Substitutions in a minibinder against a pre-tape measure chaperone protein

The target was a pre-tape measure chaperone protein from Dolichocephalovirinae, possibly just one domain of it.

Target sequence: MSTVLDDLFATNTTAEEDGVWVDVTATLKLKVRAYSAKVVGDLRDKLTKPYQMLLRQNLKIPDEQNEDIALKVIAGGVLADWKGLTAKNQDGVEVDVPFTAETAYDYLKRLPKLANFIVGVATDSTFFKDEELREDGAKN

Starting binder, 65 residues: MLAEALRAALSKDEDRLRRLIEENRDNPFVRSFVEQLEEAQAKGKPVWMNFIVNFGADEVERAEQ

Predicted starting complex, target first:
């Protein structure tokens, strides 16, 4: 059964929830979900739940915990995968760095410009409307 | 407009950010964003830190008119 609502919104939901591949360099690609993705919102809600009393009273979450929550939402929700990330081992040989949310958290904490890029993609709906609009990130 | 304002802040496009804020100054979500942006700037913290904690997708959509 198809409605006008299905016709208008179905394809955007798939790209937003699964994530889209974007280029950072010629070799490094990130898979980024939309900020509106359900998995992102669910994670945000889960991580902010212990602070609901503070938030209802217009009190602030302490900066350290606030940063931890935001980084976890980016690393565990917004960022879905990567490929082409390498590091040099003890012998100077490039080896792949597997994607995990924990590894992503560590990089994002040290590299705020990377976090800026990921959040910028996640909040820009043009990345999730049409695969032809996904260009190499280095060219944008 | 909250997503657009965030992206302008992230790219340090100050003219675009100022225009978006002025065009939407009567929107309470925009006023809240400005307060959080100023706080982040005063503390030298990333703007997304407060944004992600304080604005979910519903708040971003409601700010769009």
């Amino acid at each position: 059964m198809s409605t006008v609502l299905d016709d208008l919104f179905a394809t955007n939901t798939t790209a937003e929830e699964d994530g889209v591949w974007v280029d950072v360099t010629a070799t490094l690609k990130l898979k980024v979900r939309a900020y509106s993705a359900k998995v992102v919102g669910d994670l945000r809600d889960k991580l902010t739940k212990p602070y609901q009393m503070l938030l209802r009273q217009n009190l602030k979450i302490p900066d350290e915990q606030n940063e931890d929550i935001a980084l976890k939402v980016i690393a565990g929700g917004v960022l879905a995968d990567w490929k082409g990330l390498t590091a040099k081992n003890q012998d100077g040989v490039e080896v792949d760095v597997p994607f995990t949310a924990e590894t992503a958290y560590d990089y994002l904490k040290r590299l705020p410009k990377l976090a800026n890029f990921i959040v910028g993609v996640a909040t820009d709906s043009t990345f999730f409307k049409d695969e032809e609009l996904r260009e190499d990130g280095a060219k944008n | 407009m909250l997503a657009e304002a965030l992206r302008a802040a992230l790219s340090k496009d100050e003219d675009r950010l100022r225009r978006l804020i002025e065009e939407n100054r009567d929107n309470p979500f925009v006023r809240s964003f400005v307060e959080q942006l100023e706080e982040a700037q005063a503390k030298g913290k990333p703007v997304w830190m407060n944004f992600i904690v304080n604005f979910g997708a519903d708040e971003v959509e409601r700010a769009e008119q």

The site was a mostly helical surface, with a hydrophobic patch around target Ala70, Val73, Ile74 and Val119 and charged residues such as Lys60, Asp63 and Glu67 nearby. The binder laid helix 4 across the patch, helix 1 toward target Thr123, and helix 3 beside Lys60 and Asp63. All structures and binding effects here were computed, not measured.

The first trial, S32K, increased predicted affinity relative to the starting design. Binder Ser32, in helix 3, had made no lasting contact, while the longer lysine just reached target Asn58. That extra reach may have helped, though the contact was faint. This variant became the current lead.

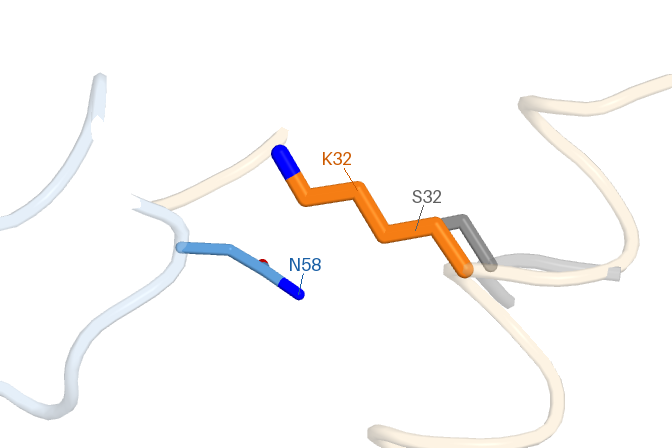
S32K near target Asn58, with the old side chain gray, the new one orange and target residues blue. The close-ups each come from a single predicted structure, whose polar contacts are dashed; the description keeps to bonds found in a majority of the models.

With E38A+W48L+E64A, predicted binding weakened sharply. The variant could not be placed reliably on the target. Neither binder glutamate had held a contact, but Trp48 in helix 4 had lain against target Ala70, Leu71, Ile74, Pro112, Ala115 and Val119 and hydrogen-bonded to Asn116. Leucine is smaller and lacks the ring NH, making it the likeliest cause, though it was not tested alone.

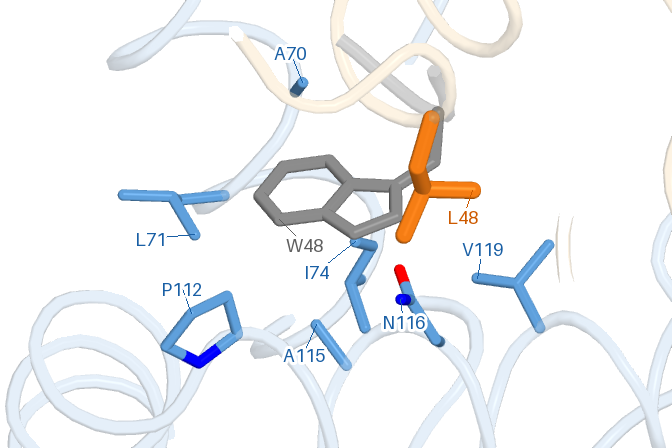
W48L with target Ala70, Leu71, Ile74, Pro112, Ala115, Asn116 and Val119.

When the binder took on M49K, its modelled engagement was impaired. Met49 in helix 4 had rested against target Glu67, and lysine kept that contact and added a salt bridge. The contacts alone did not explain the loss. Perhaps the ion pair could not repay the cost of stripping water from a charged group.

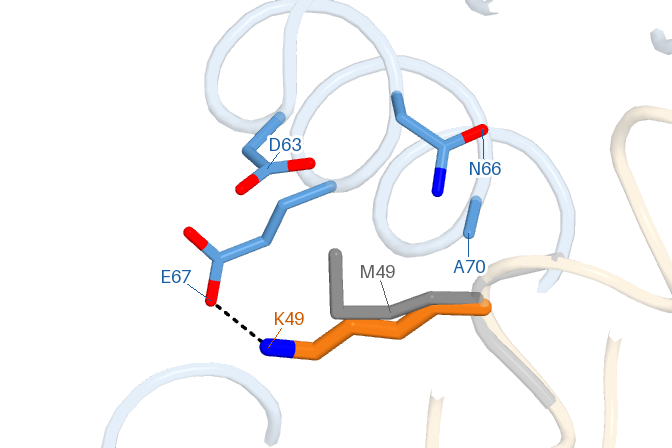
M49K with target Asp63, Asn66, Glu67 and Ala70.

The R7S+E39D mutant was expected to bind less avidly than the current lead. Binder Arg7 in helix 1 had stretched along target Gly120, Thr123 and Asp124, hydrogen-bonding to the Thr123 backbone, whereas serine only grazed them. In helix 3, Asp39 kept the salt bridge to target Lys60 but not the packing, and binder Val53 picked up target Ile61. Losing the arginine's reach seemed the more probable cause.

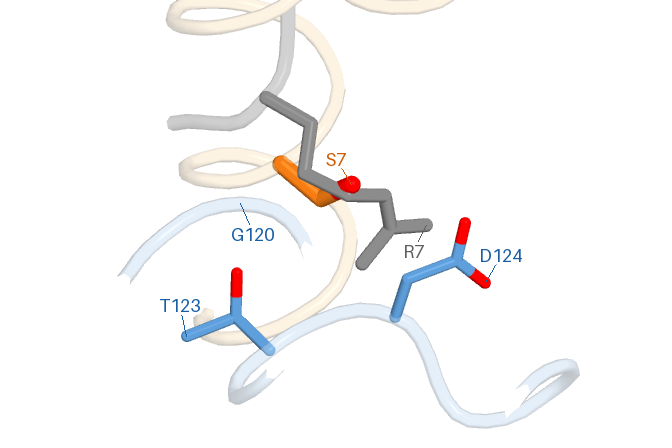
R7S with target Gly120, Thr123 and Asp124.

L10T+F51M greatly decreased predicted affinity, leaving no trustworthy bound arrangement. Binder Leu10 in helix 1 had sat against target Asn116 and Val119, and Phe51 in helix 4 against target Tyr35. Threonine is shorter and more polar than leucine, and methionine lacks a flat aromatic face, so either substitution could have removed useful packing.

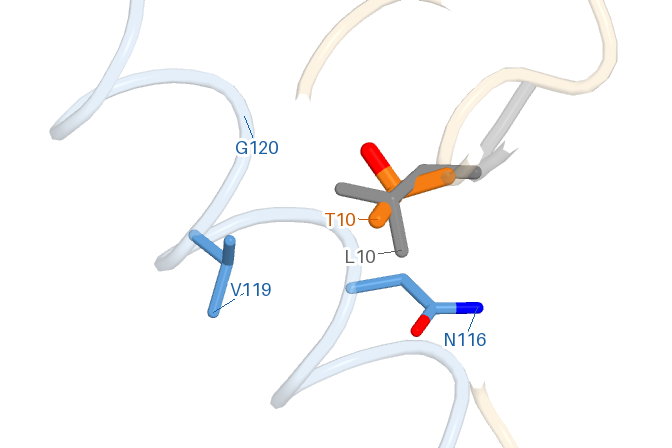
L10T with target Asn116, Val119 and Gly120.

With A3G, binding was predicted to weaken. In the current lead, Ala3 of helix 1 touched target Thr123, a contact that glycine nearly lost. Glycine also favors helices less than alanine does, so the missing methyl group may have cost both packing and helix stability.

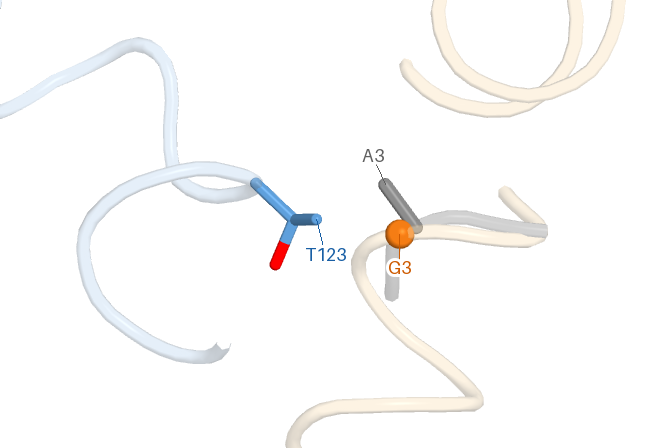
A3G beside target Thr123.

Once the binder carried E39D+N54F+E64D, its computed engagement was enhanced. Asn54 in helix 4 had only brushed target Arg44 and Leu55, but phenylalanine settled against Leu55, Asn58 and Leu59. Binder Asp39 still paired with target Lys60 and no longer sat near the like-charged Asp63, while Asp64 in helix 5 stayed out of contact. Around target Tyr35, binder Ala57 gained contact, Val60 lost it, and Ile52 lost a backbone hydrogen bond. The ring covering two leucines was the most plausible gain, though not isolated. All three substitutions entered the current lead.

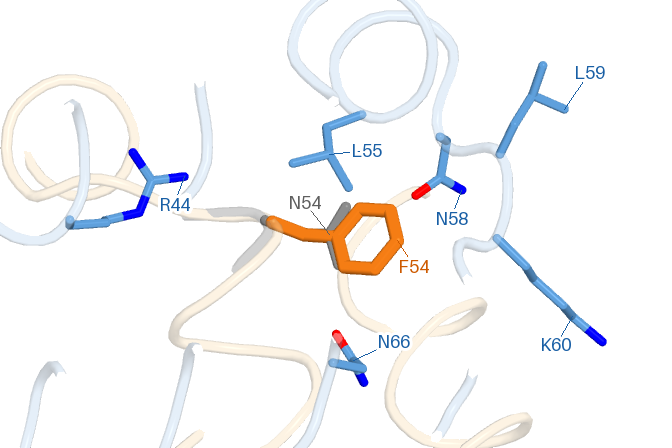
N54F with target Arg44, Leu55, Asn58, Leu59, Lys60 and Asn66.

The K32A+D39N+P46Y mutant was predicted to bind far less avidly than the current lead. Binder Ala32 gave up the packing that lysine by then made with target Asn58, and neutral Asn39 lost the salt bridge to Lys60. Tyr46, replacing a loop proline, leaned more fully on target Pro112, while binder Ala57 left Tyr35. The lost helix 3 contacts may have outweighed the new one, or the loop may have needed proline's stiffness.

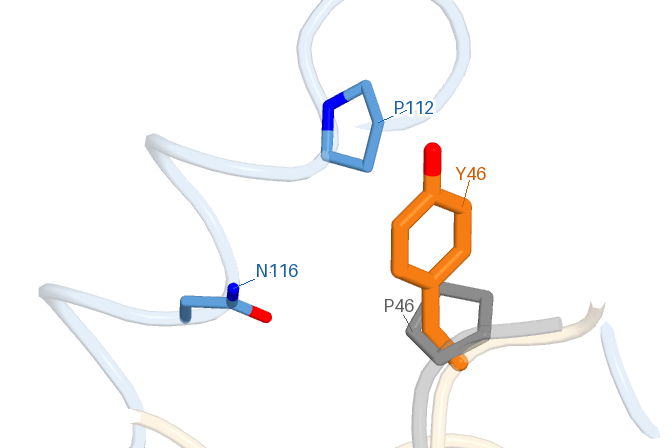
P46Y with target Pro112 and Asn116.

K45R roughly matched the current lead in predicted affinity. Lys45, in a binder loop, had no persistent partner, whereas arginine lay against target Asp63 without forming a salt bridge. Binder Met49 gained target Ala70 and Ala57 lost Tyr35. These shifts apparently added up to little, and the substitution was not kept.

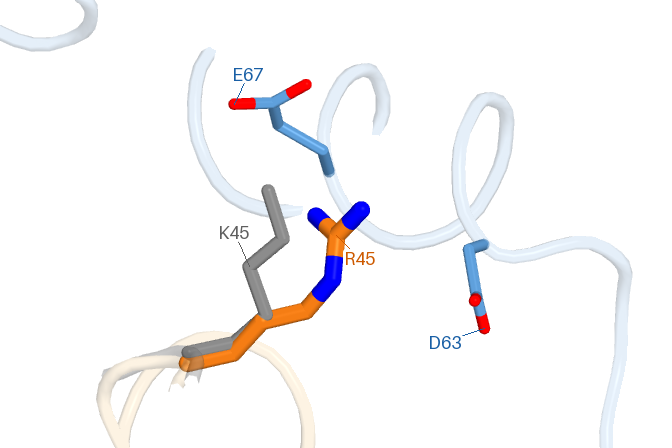
R45 replacing the lysine in K45R, with target Asp63 and Glu67.

With K32L+F51L+F54A, modelled binding weakened. Binder Leu32 spread over target Asn58, Leu59 and Lys60, Leu51 moved from Tyr35 to Ala70, Val73 and Ile74, and Ala54 lost the contacts its ring had made. The whole binder shifted, so that Arg7 traded its Thr123 hydrogen bond for a salt bridge with target Asp124, and Asp39 approached target Asp63. Removing both rings may have unseated it, but the substitutions could not be judged separately.

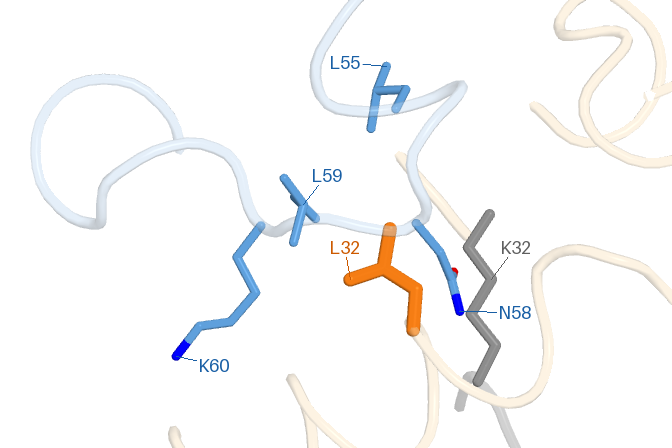
K32L with target Leu55, Asn58, Leu59 and Lys60.

When the binder took on W48L+A57I, its predicted engagement was severely impaired. No dependable complex emerged. Binder Ala57 in helix 5 had fitted against target Tyr35 and Ser36, where a branched isoleucine might have been crowded. Both variants carrying W48L had lost a defined placement, which pointed to the tryptophan's broad hydrophobic coverage and Asn116 hydrogen bond without proving it.

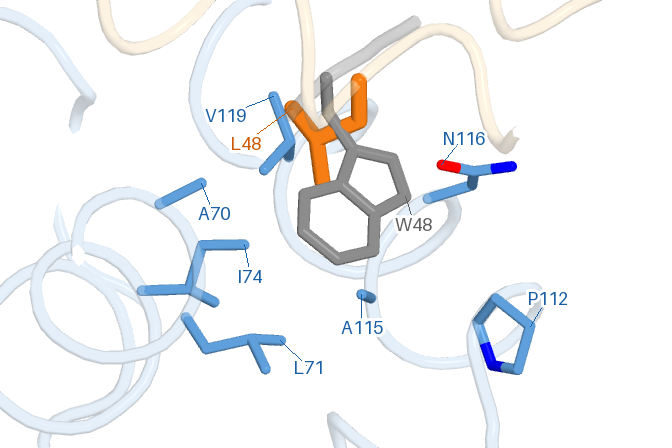
W48L among target Ala70, Leu71, Ile74, Pro112, Ala115, Asn116 and Val119.

The R7T mutant was expected to bind much less avidly than the current lead. Threonine barely reached target Gly120 and Thr123, losing Asp124 and the backbone hydrogen bond, and binder Ala57 also came off Tyr35. As a lone substitution, this tied the loss to position 7, where a short side chain presumably could not span the gap.

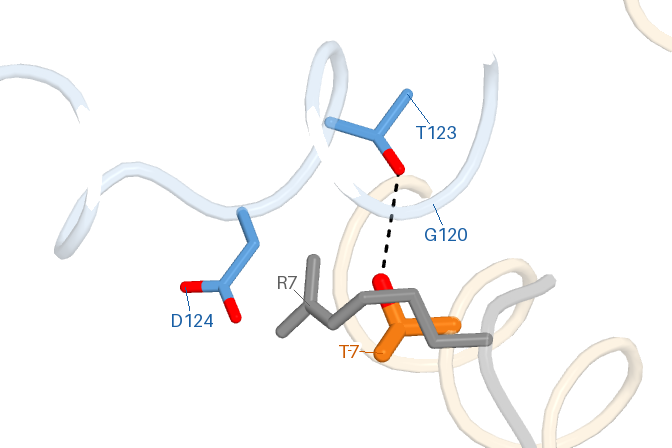
R7T with target Gly120, Thr123 and Asp124.

A5M+E59D increased predicted affinity. Binder position 5 in helix 1 made no stable contact with either side chain. In helix 5, Glu59 had formed a salt bridge with target Arg44, which the shorter aspartate hardly reached. The contacts therefore offered no explanation for the gain. Both substitutions were carried into the current lead.

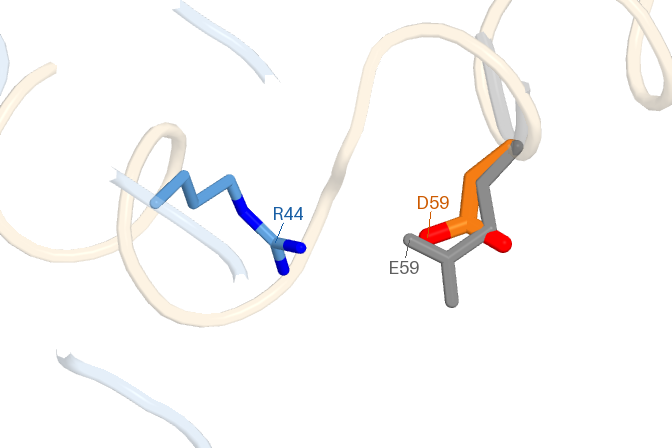
E59D near target Arg44.

With K43Q, computed binding held about steady. Binder Lys43 in helix 3 had packed and formed a salt bridge with target Asp63, while glutamine only skimmed Lys60 and Asp63. That ion pair evidently contributed little, perhaps because water competed for it. The current lead kept its lysine.

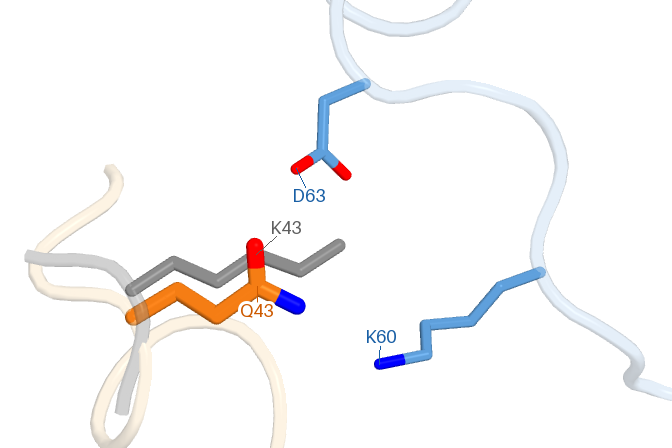
K43Q with target Lys60 and Asp63.

Once the binder carried R7V+E35R+P46L, its modelled engagement was badly impaired. Valine at binder position 7 fell short, as serine and threonine had. In helix 3, Arg35 lost the hydrogen bond that glutamate had made to target Asn58, and Gln36 lost its own, although Lys32 gained one. Binder Leu46 met target Pro112. Given R7T, the missing arginine at position 7 could have explained much of the drop.

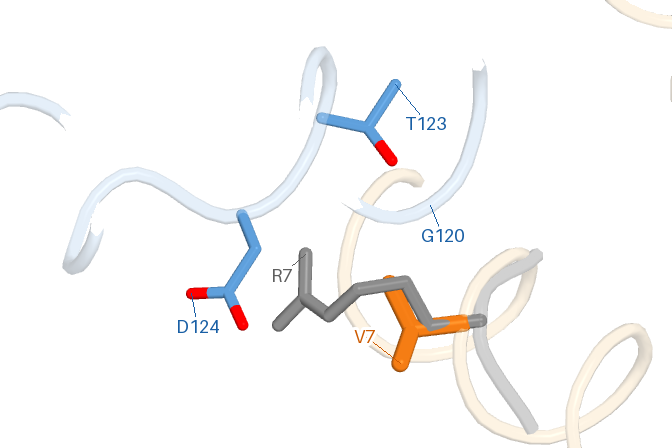
R7V with target Gly120, Thr123 and Asp124.

The I52V+F54L mutant was predicted to bind far less avidly than the current lead. Both side chains in helix 4 shrank. Val52 kept target Ala70, Val73 and Ile74 but lost Tyr35 and the backbone hydrogen bond to Arg44, while Leu54 retained only a glancing contact with Leu55. Binder Val53 gained Ala70, but Lys32, Glu35 and Gln36 all let go of target Asn58. The phenylalanine may have been steadying that neighborhood, though either substitution could have done the damage.

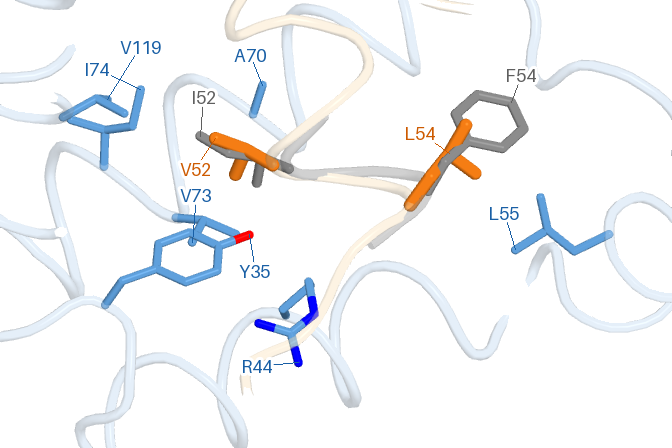
I52V and F54L with target Tyr35, Arg44, Leu55, Ala70, Val73, Ile74 and Val119.

K32N+I52W greatly decreased predicted affinity. Binder Trp52 reached further than isoleucine, adding target Val40, Val78 and Val119 while losing Ala70, and Asn32 scarcely met target Asn58. New contacts appeared elsewhere, but binder Arg7 lost packing with Gly120, Asp39 lost packing with Lys60, and Gln36 lost its Asn58 hydrogen bond. The bulky ring may have pushed the binder out of register, although the shorter residue at position 32 could also have contributed.

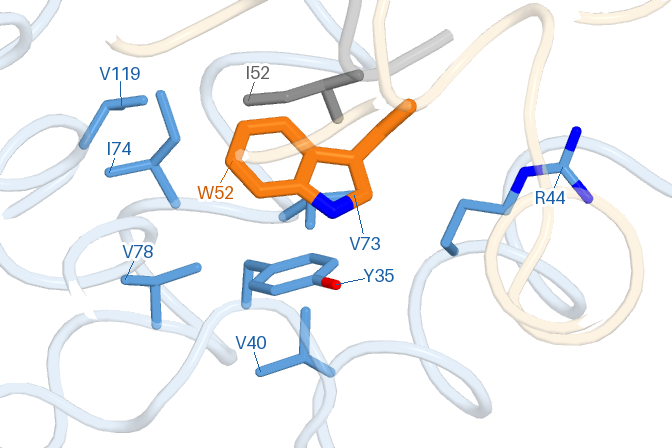
I52W with target Tyr35, Val40, Arg44, Val73, Ile74, Val78 and Val119.

The best design overall carried A5M+S32K+E39D+N54F+E59D+E64D. It was predicted to bind far better than the start, with a confidently modelled interface.

Final sequence: MLAEMLRAALSKDEDRLRRLIEENRDNPFVRKFVEQLEDAQAKGKPVWMNFIVFFGADDVERADQ

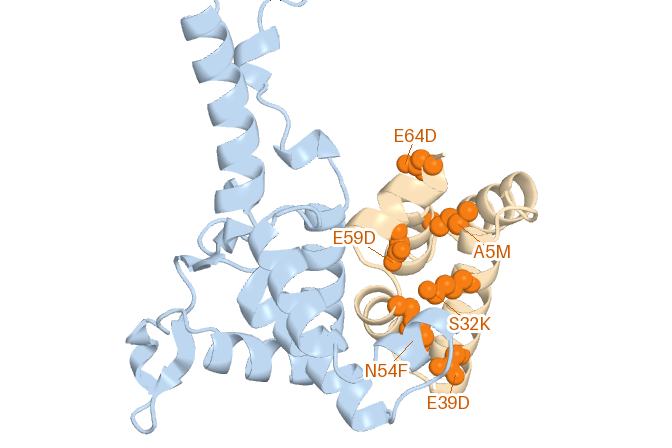
The final complex, with the target pale blue, the binder pale orange and side chains that differ from the start as orange spheres.

The predictions favored a binder anchored by hydrophobic side chains on helix 4. That meant Trp48 across the patch with its hydrogen bond to target Asn116, Ile52 against Ala70, Val73 and Ile74, Phe51 on Tyr35, and Phe54 over Leu55 and Leu59, though these were only ever changed alongside other positions. Single substitutions supported the long Arg7 reaching the target's Thr123 backbone, Ala3 beside it, Met49 rather than lysine at Glu67, and Lys32 rather than serine near Asn58. The best design also kept Leu10 against target Val119, an acidic residue 39 facing Lys60, and Glu35 and Gln36 hydrogen-bonding to Asn58.

The changes to avoid, going by the predictions, were shortening binder position 7, putting glycine at 3, shrinking the helix 4 aromatics, or resizing Ile52 in either direction. Positions 43 and 45 tolerated the substitutions tried. Salt bridges and extra contacts were poor guides by themselves, and the modelled target seemed to reward a close fit most.